Mutational analysis of an antibody Fv designed against Rpo11

The starting design is an antibody Fv modelled against a largely helical face of Rpo11, a DNA-directed RNA polymerase subunit from the DPANN group. All structures and binding outcomes here are predictions about the interface, and none has been tested by experiment.

Target sequence: MEANILKTGDKNELKVEFSEKDEGFLNLIKTALWAQSETEMAGFKMDHPTAGKPIFTLKVKPGKDAKKVWNSALDSVSEQLDSFGKDVKKLK

Starting design: VH: EVQLVESGGGLVQPGGSLRLSCAASGFTSRANYIHWVRQAPGKGLEWVARILEIILFTNYADSVKGRFTISADTSKNTAYLQMNSLRAEDTAVYYCARSQYRGGRYVIDYWGQGTLVTVSS VL: DIQMTQSPSSLSASVGDRVTITCRASQDINKNLAWYQQKPGKAPKLLIYSASSLQSGVPSRFSGSGSGTDFTLTISSLQPEDFATYYCQQYDDPPYTFGQGTKVEIK

Co-folded model of the target and the binder:
């Protein structure tokens, strides 16, 4: 799965296009974004129901940096997935 | 037994291209960042790029944006740095590195041995 | 981009000396600062993460302090193996910039 930043004019706004629809993964990002006090809007939608790529929109408080909030959320999600993988290995 | 092994360094002319590889082994997690950090002869460390392997999300230093591309092949546990439009100031030892989550961020804690890239006429 | 300024650029010291190296960030990086040691011909080695947390296997004579913009690495009693170059790095927000380094040499 690939993620690409779509261009925006505002420092406090970010749009990211994903190559695949993985609602579980996108919801992990959404939850991690909402855990941060800077977040004002975070969610994703499809351009088309079956063929479109998900577009994630993030808006943060004026004067704040949406890319920093996004990168922090990715760190959190990455750790959660790493922790889950380790727990699965222990069950085997 | 955790290892990062860089390869692909060498001599190249200005304007040329080179691709570096970073082979990882002994890691038990796939949700990690791989970084490239370079060091020009007799100079300090300069962070170059990182990739989050799970979604191939990338960040670059301004000095390399538009010329360098970091990528990964998770099936081979290998990251790459494609370097185009090389300049003399890109001459450096290039380290690949892994970061690990500690205290809310990922900090680099494992380094390869480095591979030398020389850009000279 | 966050700039990191180390001080001093170099110093000369004797075995047993207390050595202090400082690092200043151009903006608040909370505690997201690491210290690395590098010897000639070798890759850097992580000493301190999260400003003050000691990496496993690193001797207790190394310590770190600071938060926000001002950070300090201290070697309480310099040993012969501590003659090296030291780098700080912020990892709060990419690009993950390094300080210019501090070379610690034998007096």
């Amino acid at each position: 799965m690939e993620a690409n930043i779509l261009k925006t004019g505002d420092k406090n706004e970010l749009k990211v296009e994903f190559s695949e629809k993985d609602e579980g993964f996108l919801n992990l990002i959404k939850t991690a974004l909402w855990a941060q006090s800077e977040t004002e809007m975070a969610g994703f939608k499809m351009d088309h129901p079956t063929a479109g790529k998900p577009i994630f929109t993030l808006k943060v408080k004026p004067g704040k940096d949406a890319k920093k909030v996004w990168n922090s959320a990715l760190d959190s999600v990455s750790e959660q997935l790493d922790s889950f993988g380790k727990d699965v290995k222990k069950l085997k | 037994e955790v290892q990062l092994v860089e390869s692909g360094g060498g001599l190249v002319q200005p304007g040329g291209s080179l691709r570096l590889s970073c082979a990882a082994s002994g890691f038990t997690s796939r949700a990690n960042y791989i970084h490239w950090v370079r060091q020009a002869p007799g100079k300090g460390l300069e962070w170059v790029a990182r990739i989050l392997e799970i979604i191939l999300f990338t960040n670059y230093a301004d000095s390399v944006k538009g010329r360098f591309t970091i990528s990964a092949d998770t099936s081979k546990n290998t990251a790459y740095l494609q370097m185009n439009s090389l300049r003399a100031e890109d001459t450096a030892v290039y380290y690949c590195a892994r970061s690990q989550y500690r205290g809310g961020r990922y900090v680099i804690d494992y380094w390869g041995q480095g591979t030398l890239v020389t850009v000279s006429s | 981009d966050i700039q990191m300024t180390q001080s001093p650029s170099s110093l000369s010291a004797s075995v047993g000396d207390r050595v202090t190296i400082t690092c200043r960030a151009s903006q608040d990086i909370n505690k997201n600062l690491a210290w690395y040691q590098q010897k000639p011909g070798k890759a850097p080695k992580l000493l301190i993460y999260s400003a003050s947390s000691l990496q496993s296997g690193v001797p207790s004579r190394f310590s770190g302090s600071g938060s926000g913009t001002d950070f300090t690495l201290t070697i309480s009693s310099l040993q012969p193996e501590d003659f090296a170059t030291y780098y700080c790095q912020q990892y709060d927000d990419p690009p993950y910039t390094f300080g210019q380094g501090t070379k610690v040499e034998i007096k």

Binder residues are marked HC (heavy chain) or LC (light chain), and unmarked residues belong to the target. Numbering is sequential along each chain.

In CDR-H2, HC Leu52, HC Ile54, HC Ile55 and HC Phe57 cover a hydrophobic patch that includes Ala3, Phe25, Leu74 and Leu81. CDR-H1 and CDR-H3 meet the polar helical residues Asp75, Ser78, Glu79 and Asp82, while LC Asp92 forms a salt bridge with Lys68. This design is the first template, and each variant is built from and compared with the current template.

1. HC Y101A truncates a CDR-H3 tyrosine that lies against Asp75 and Glu79. Computed binding goes down sharply, and the variant cannot be placed reliably on the target. A methyl group probably cannot replace the broad surface that the ring offers the helix.

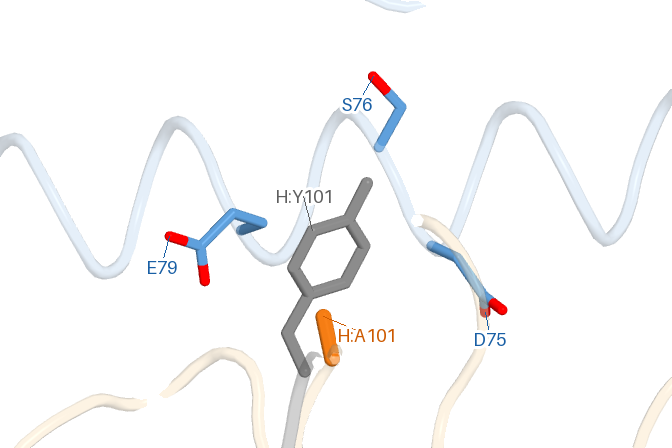
HC Y101A laid onto the template pose near Asp75, Ser76 and Glu79, with the old side chain gray, the new one orange and target residues blue. The close-ups each come from a single predicted structure, whose polar contacts are dashed; some don't hold up in repeat predictions, and the text doesn't count them.

2. LC K31R alters a lysine with no stable target contact, and LC P94M replaces a CDR-L3 proline resting on Asn71. The variant comes out ahead in the prediction and becomes the template. LC Arg31 finds no lasting partner and LC Met94 only grazes Asn71, but HC Ala31 now reaches Leu81 and HC Tyr101 reaches Ser76. The benefit may therefore be indirect, through the seating of the heavy chain.

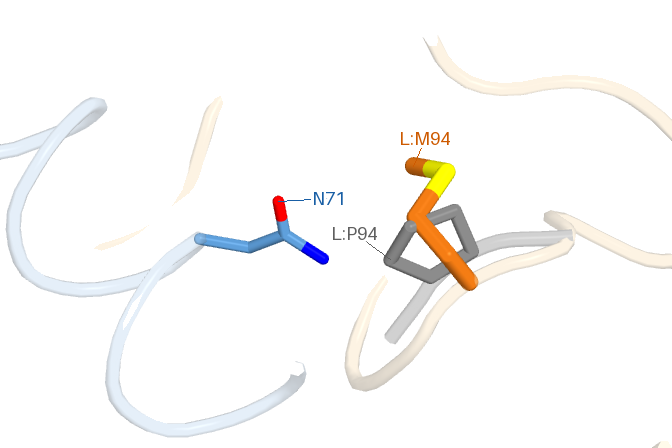
LC P94M beside Asn71.

3. HC A31S is combined with LC D93T. The CDR-H1 alanine touches Ser78, Leu81 and Asp82 and hydrogen-bonds to Ser78 through its backbone; the CDR-L3 aspartate lies against Lys68, near Asp65. Predicted binding is reduced. HC Ser31 adds a hydrogen bond to the Ser78 backbone but leaves Leu81 and Asp82, LC Thr93 scarcely reaches Lys68, and HC Thr28 loses its bond to Lys89. These losses seem to outweigh the new bond, although either mutation could be responsible.

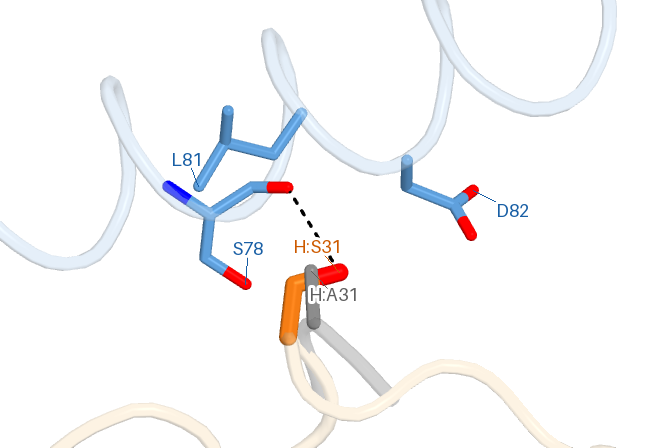
HC A31S with Ser78, Leu81 and Asp82.

4. HC R30N changes a CDR-H1 arginine without a steady partner. Alongside it, HC Y106F removes the hydroxyl from a CDR-H3 tyrosine that covers Asp75 and Ser78 and hydrogen-bonds to Ser78 and the Glu79 backbone. The modelled interface deteriorates. HC Asn30 remains unengaged, while HC Phe106 keeps the packing but loses both hydrogen bonds. The missing hydroxyl is a plausible cause, though it is not tested alone.

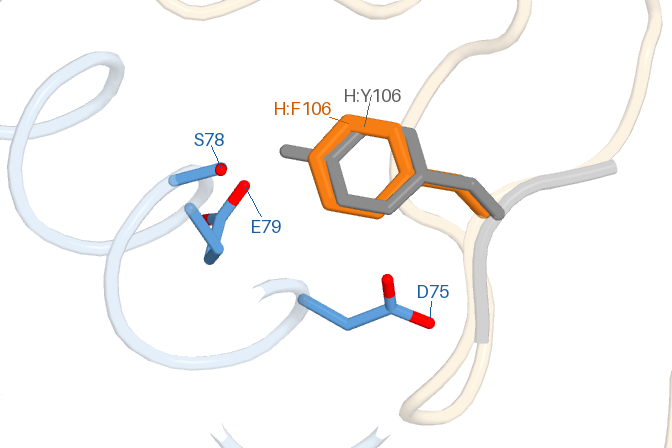
HC Y106F with Asp75, Ser78 and Glu79.

5. HC F57Y adds a hydroxyl to the ring nestled among Ala3, Ile5, Trp70 and Leu74, and LC D93W replaces the aspartate beside Lys68. This is a far poorer predicted binder, with no dependable binding geometry. Burying a polar group in the hydrophobic patch could be costly, as could exchanging a small acid for a bulky indole.

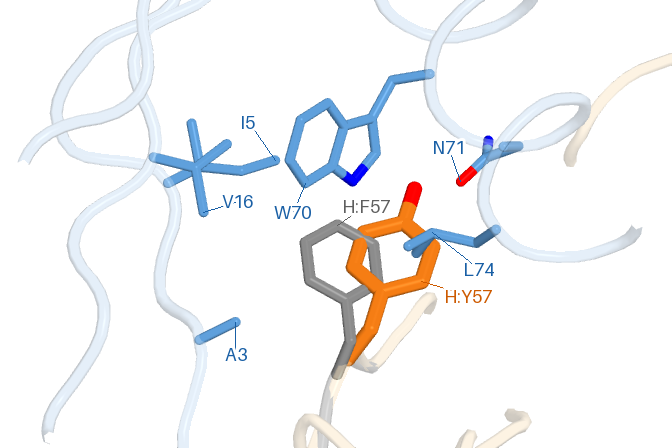
HC F57Y laid onto the template pose among Ala3, Ile5, Trp70 and Leu74.

6. HC Y106F, at the tyrosine bonded to Ser78 and Glu79, is now paired with LC D93Y, at the aspartate against Lys68. The variant comes out far behind in the prediction, and its placement is uncertain. Since the earlier pairing with HC Y106F costs less, the aromatic residue at LC position 93 probably adds a penalty.

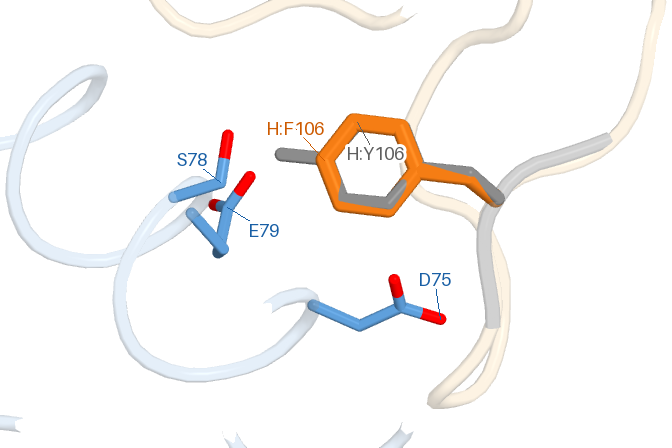
HC Y106F beside Asp75, Ser78 and Glu79.

7. HC Y106H alone puts a smaller, polar ring in place of the tyrosine spanning Asp75, Ser78 and Glu79. Computed binding goes down. HC His106 hydrogen-bonds to Asp75 and HC Arg102 gains a salt bridge with Asp82, but the tyrosine's packing and hydrogen bonds disappear, as does the bond from HC Ala31 to Ser78. Histidine appears too short to bridge the same residues.

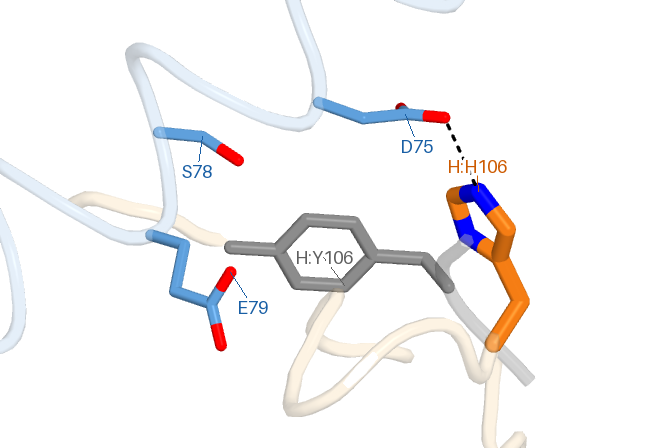
HC Y106H with Asp75, Ser78 and Glu79.

8. LC R31K restores the original CDR-L1 lysine in place of an arginine that makes no persistent contact. Predicted binding is essentially unchanged, and the template keeps its arginine. The lysine is equally unengaged, although HC Tyr106 gains a backbone hydrogen bond to Asp75. This reversion points to LC P94M as the source of the gain in variant 2.

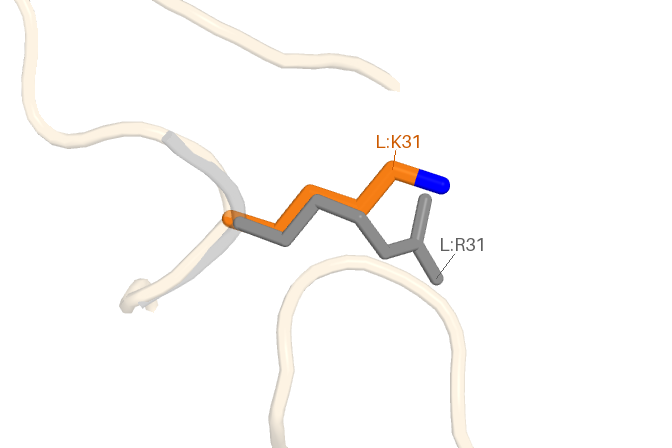
LC R31K, with no target residue close enough to be drawn.

9. LC D93R reverses the charge of the aspartate that touches Lys68 and sits near the like-charged Asp65. The modelled interface deteriorates severely, leaving no trustworthy pose. Arginine might be expected to suit Asp65, but repulsion from Lys68, or its greater bulk, probably matters more.

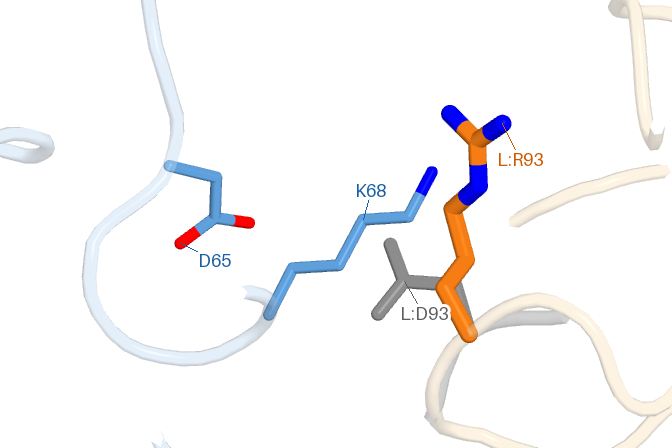
LC D93R laid onto the template pose near Asp65 and Lys68.

10. HC T28Q lengthens a CDR-H1 residue whose backbone hydrogen-bonds to Lys89. The variant comes out about level in the prediction and is not carried forward. Glutamine keeps the same bond, consistent with a main-chain contact that depends little on the side chain.

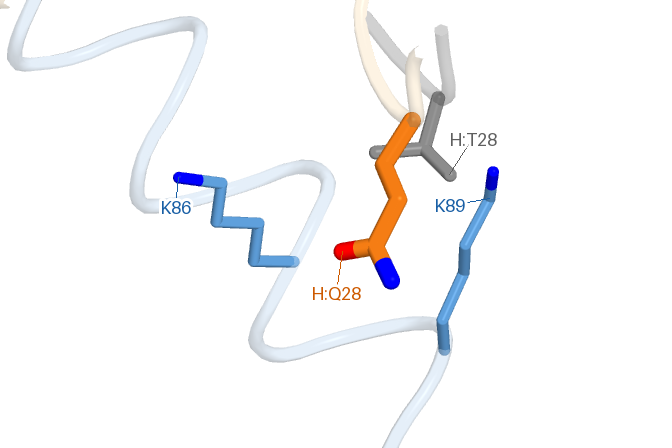
HC T28Q near Lys86 and Lys89.

11. HC R30D reverses the charge of the CDR-H1 arginine that has no stable contact. Predicted binding is improved, and this variant becomes the template. HC Asp30 only brushes Asp82 and Lys86, but the pose shifts: HC Asn32 bonds to the Ser78 backbone and meets Asp82, and HC Tyr33 bonds to Ser78. In exchange, HC Thr28 releases Lys89 and HC Ser29 releases Asp82. A negative charge near Lys86 may favor this seating, although such light contacts explain it only partly.

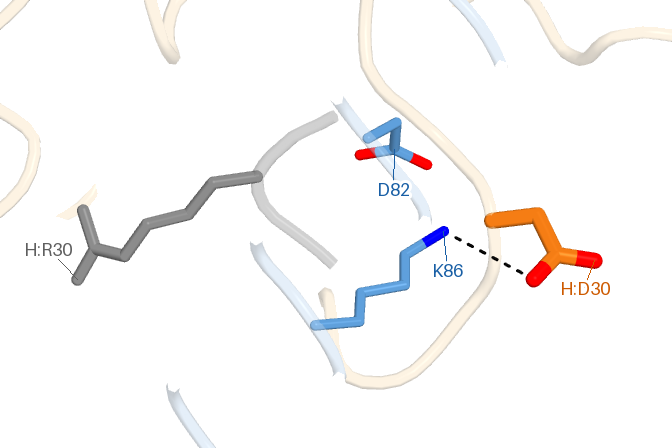
HC R30D near Asp82 and Lys86, with the old binder laid onto the new pose.

12. HC D30E extends the aspartate at the edge of Asp82 and Lys86, while HC Y106S removes the ring now lying across Asp75, Ser78 and Glu79. Computed binding goes down steeply, and no convincing pose emerges. Loss of the ring is the likelier cause given the histidine result, but the glutamate may contribute.

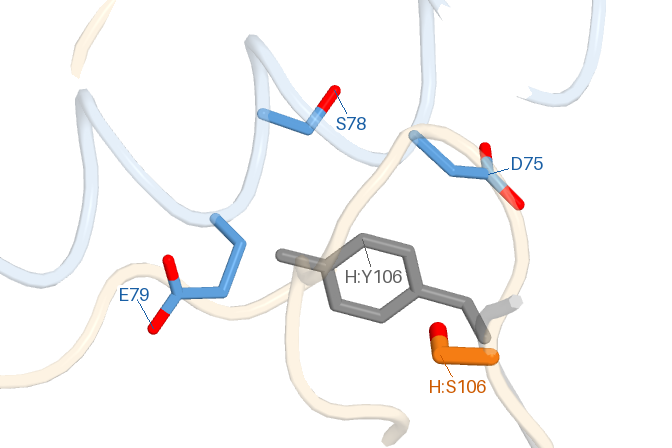
HC Y106S laid onto the template pose near Asp75, Ser78 and Glu79.

13. HC I54V trims one carbon from the CDR-H2 isoleucine that contacts Leu81. The result is a poorer predicted binder. Valine still meets Leu81 and also touches Asp82, but HC Asn32 loses its hold on Ser78 and Asp82. The larger side chain may help keep the neighboring CDR-H1 loop seated.

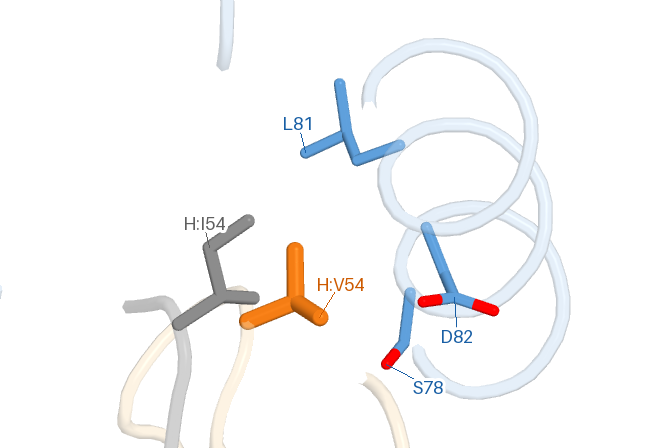
HC I54V near Ser78, Leu81 and Asp82, with the old binder laid onto the new pose.

14. HC N32A removes the amide that bonds to the Ser78 backbone and rests on Asp82, and HC G104N enlarges a CDR-H3 glycine that skims Ser72 and Asp75. Predicted binding is greatly reduced. The pose shifts, HC Ala32 and HC Asn104 make only glancing contacts, HC Tyr33 leaves Ser78, and HC Ile55 leaves Leu81. Either the lost amide or the loss of glycine's conformational freedom could be responsible.

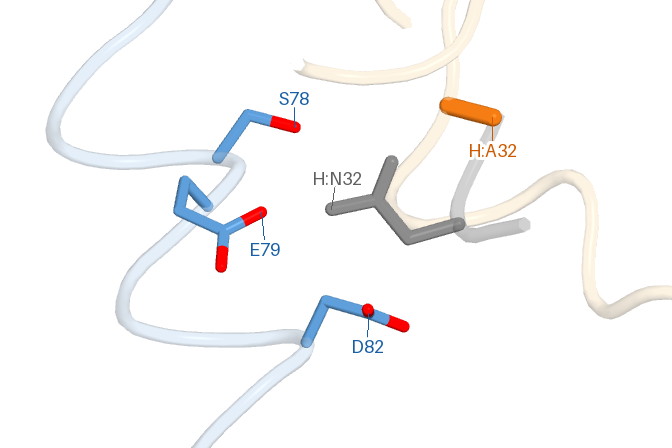
HC N32A with Ser78, Glu79 and Asp82.

15. HC Y106N substitutes a short amide for the tyrosine that covers Asp75, Ser78 and Glu79 and bonds to the Glu79 backbone. This variant falls far behind in the prediction and has no well-defined pose. Polarity alone seems insufficient here, and the position probably needs tyrosine's reach and ring surface together.

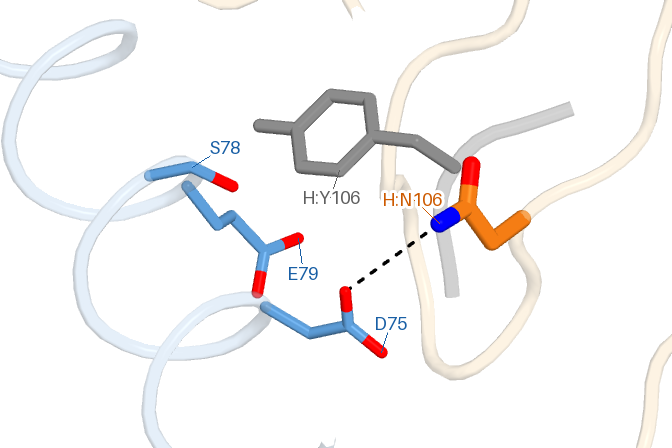
HC Y106N with Asp75, Ser78 and Glu79.

16. HC D30N neutralizes the aspartate that lightly touches Asp82 and Lys86, with little change in size. The modelled interface deteriorates. The asparagine has no steady partner, and as the pose shifts, HC Tyr33 returns from Ser78 to Asp75 and HC Asn32 leaves Asp82. This supports the inference that the negative charge helps hold the template's seating.

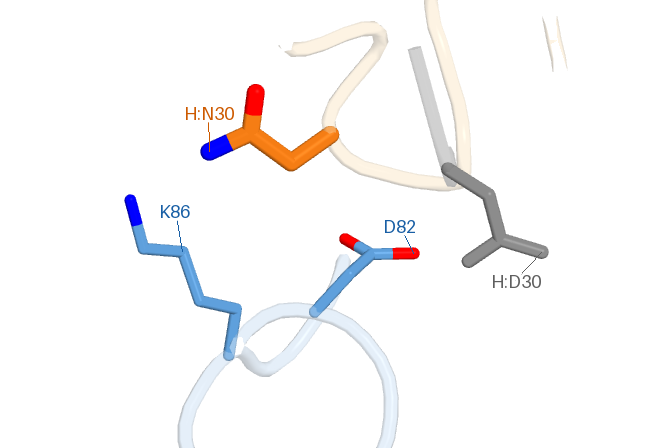
HC D30N near Asp82 and Lys86, with the old binder laid onto the new pose.

17. HC I55N puts a polar residue in place of the isoleucine against Phe25 and Leu81. With it, LC D93F replaces the aspartate that now forms a salt bridge with Lys67 and a hydrogen bond with Asn71. The variant is a much poorer predicted binder, and its contacts cannot be assigned reliably. Each mutation plausibly mismatches its surroundings, but their effects are not separable.

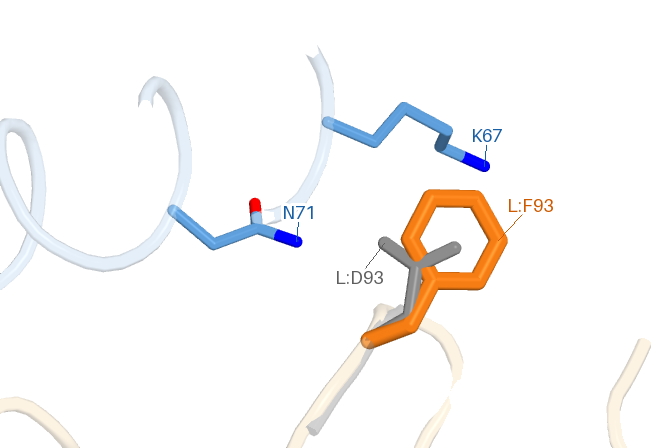
LC D93F laid onto the template pose near Lys67 and Asn71.

The best design overall is variant 11, which carries LC K31R, LC P94M and HC R30D. It comes out far ahead of the starting design in the prediction, and its interface is modelled with moderate confidence.

Final design: VH: EVQLVESGGGLVQPGGSLRLSCAASGFTSDANYIHWVRQAPGKGLEWVARILEIILFTNYADSVKGRFTISADTSKNTAYLQMNSLRAEDTAVYYCARSQYRGGRYVIDYWGQGTLVTVSS VL: DIQMTQSPSSLSASVGDRVTITCRASQDINRNLAWYQQKPGKAPKLLIYSASSLQSGVPSRFSGSGSGTDFTLTISSLQPEDFATYYCQQYDDMPYTFGQGTKVEIK

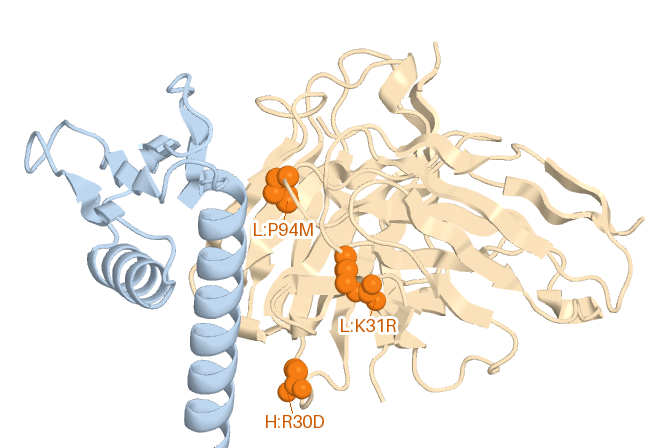
The final complex, with the target pale blue, the binder pale orange and the side chains that differ from the start as orange spheres.

The predictions favor a binder that covers the target's hydrophobic patch and lays tyrosines along the adjacent helix. HC Ile54, HC Ile55 and HC Phe57 supply the nonpolar surface for Phe25, Leu74 and Leu81, while the backbones of HC Leu56 and HC Thr58 pair with Met1. HC Tyr101 and HC Tyr106 cover the stretch from Asp75 to Glu79, supported by hydrogen bonds from HC Asn32 and HC Tyr33 to Ser78 and a salt bridge from HC Arg105 to Asp75.

At the edges, the predictions favor aspartates near the target's lysines: LC Asp92 with Lys68, LC Asp93 with Lys67 and, more loosely, HC Asp30 near Lys86. Methionine appears preferable to proline at LC position 94, whereas HC position 28 and LC position 31 tolerate the exchanges tried. The changes to avoid are shrinking HC Tyr101, HC Tyr106 or HC Ile54, neutralizing HC Asp30, and placing arginine at LC position 93. Aromatic residues at that position and polar groups in the hydrophobic patch also look unfavorable, although the evidence comes only from paired mutations.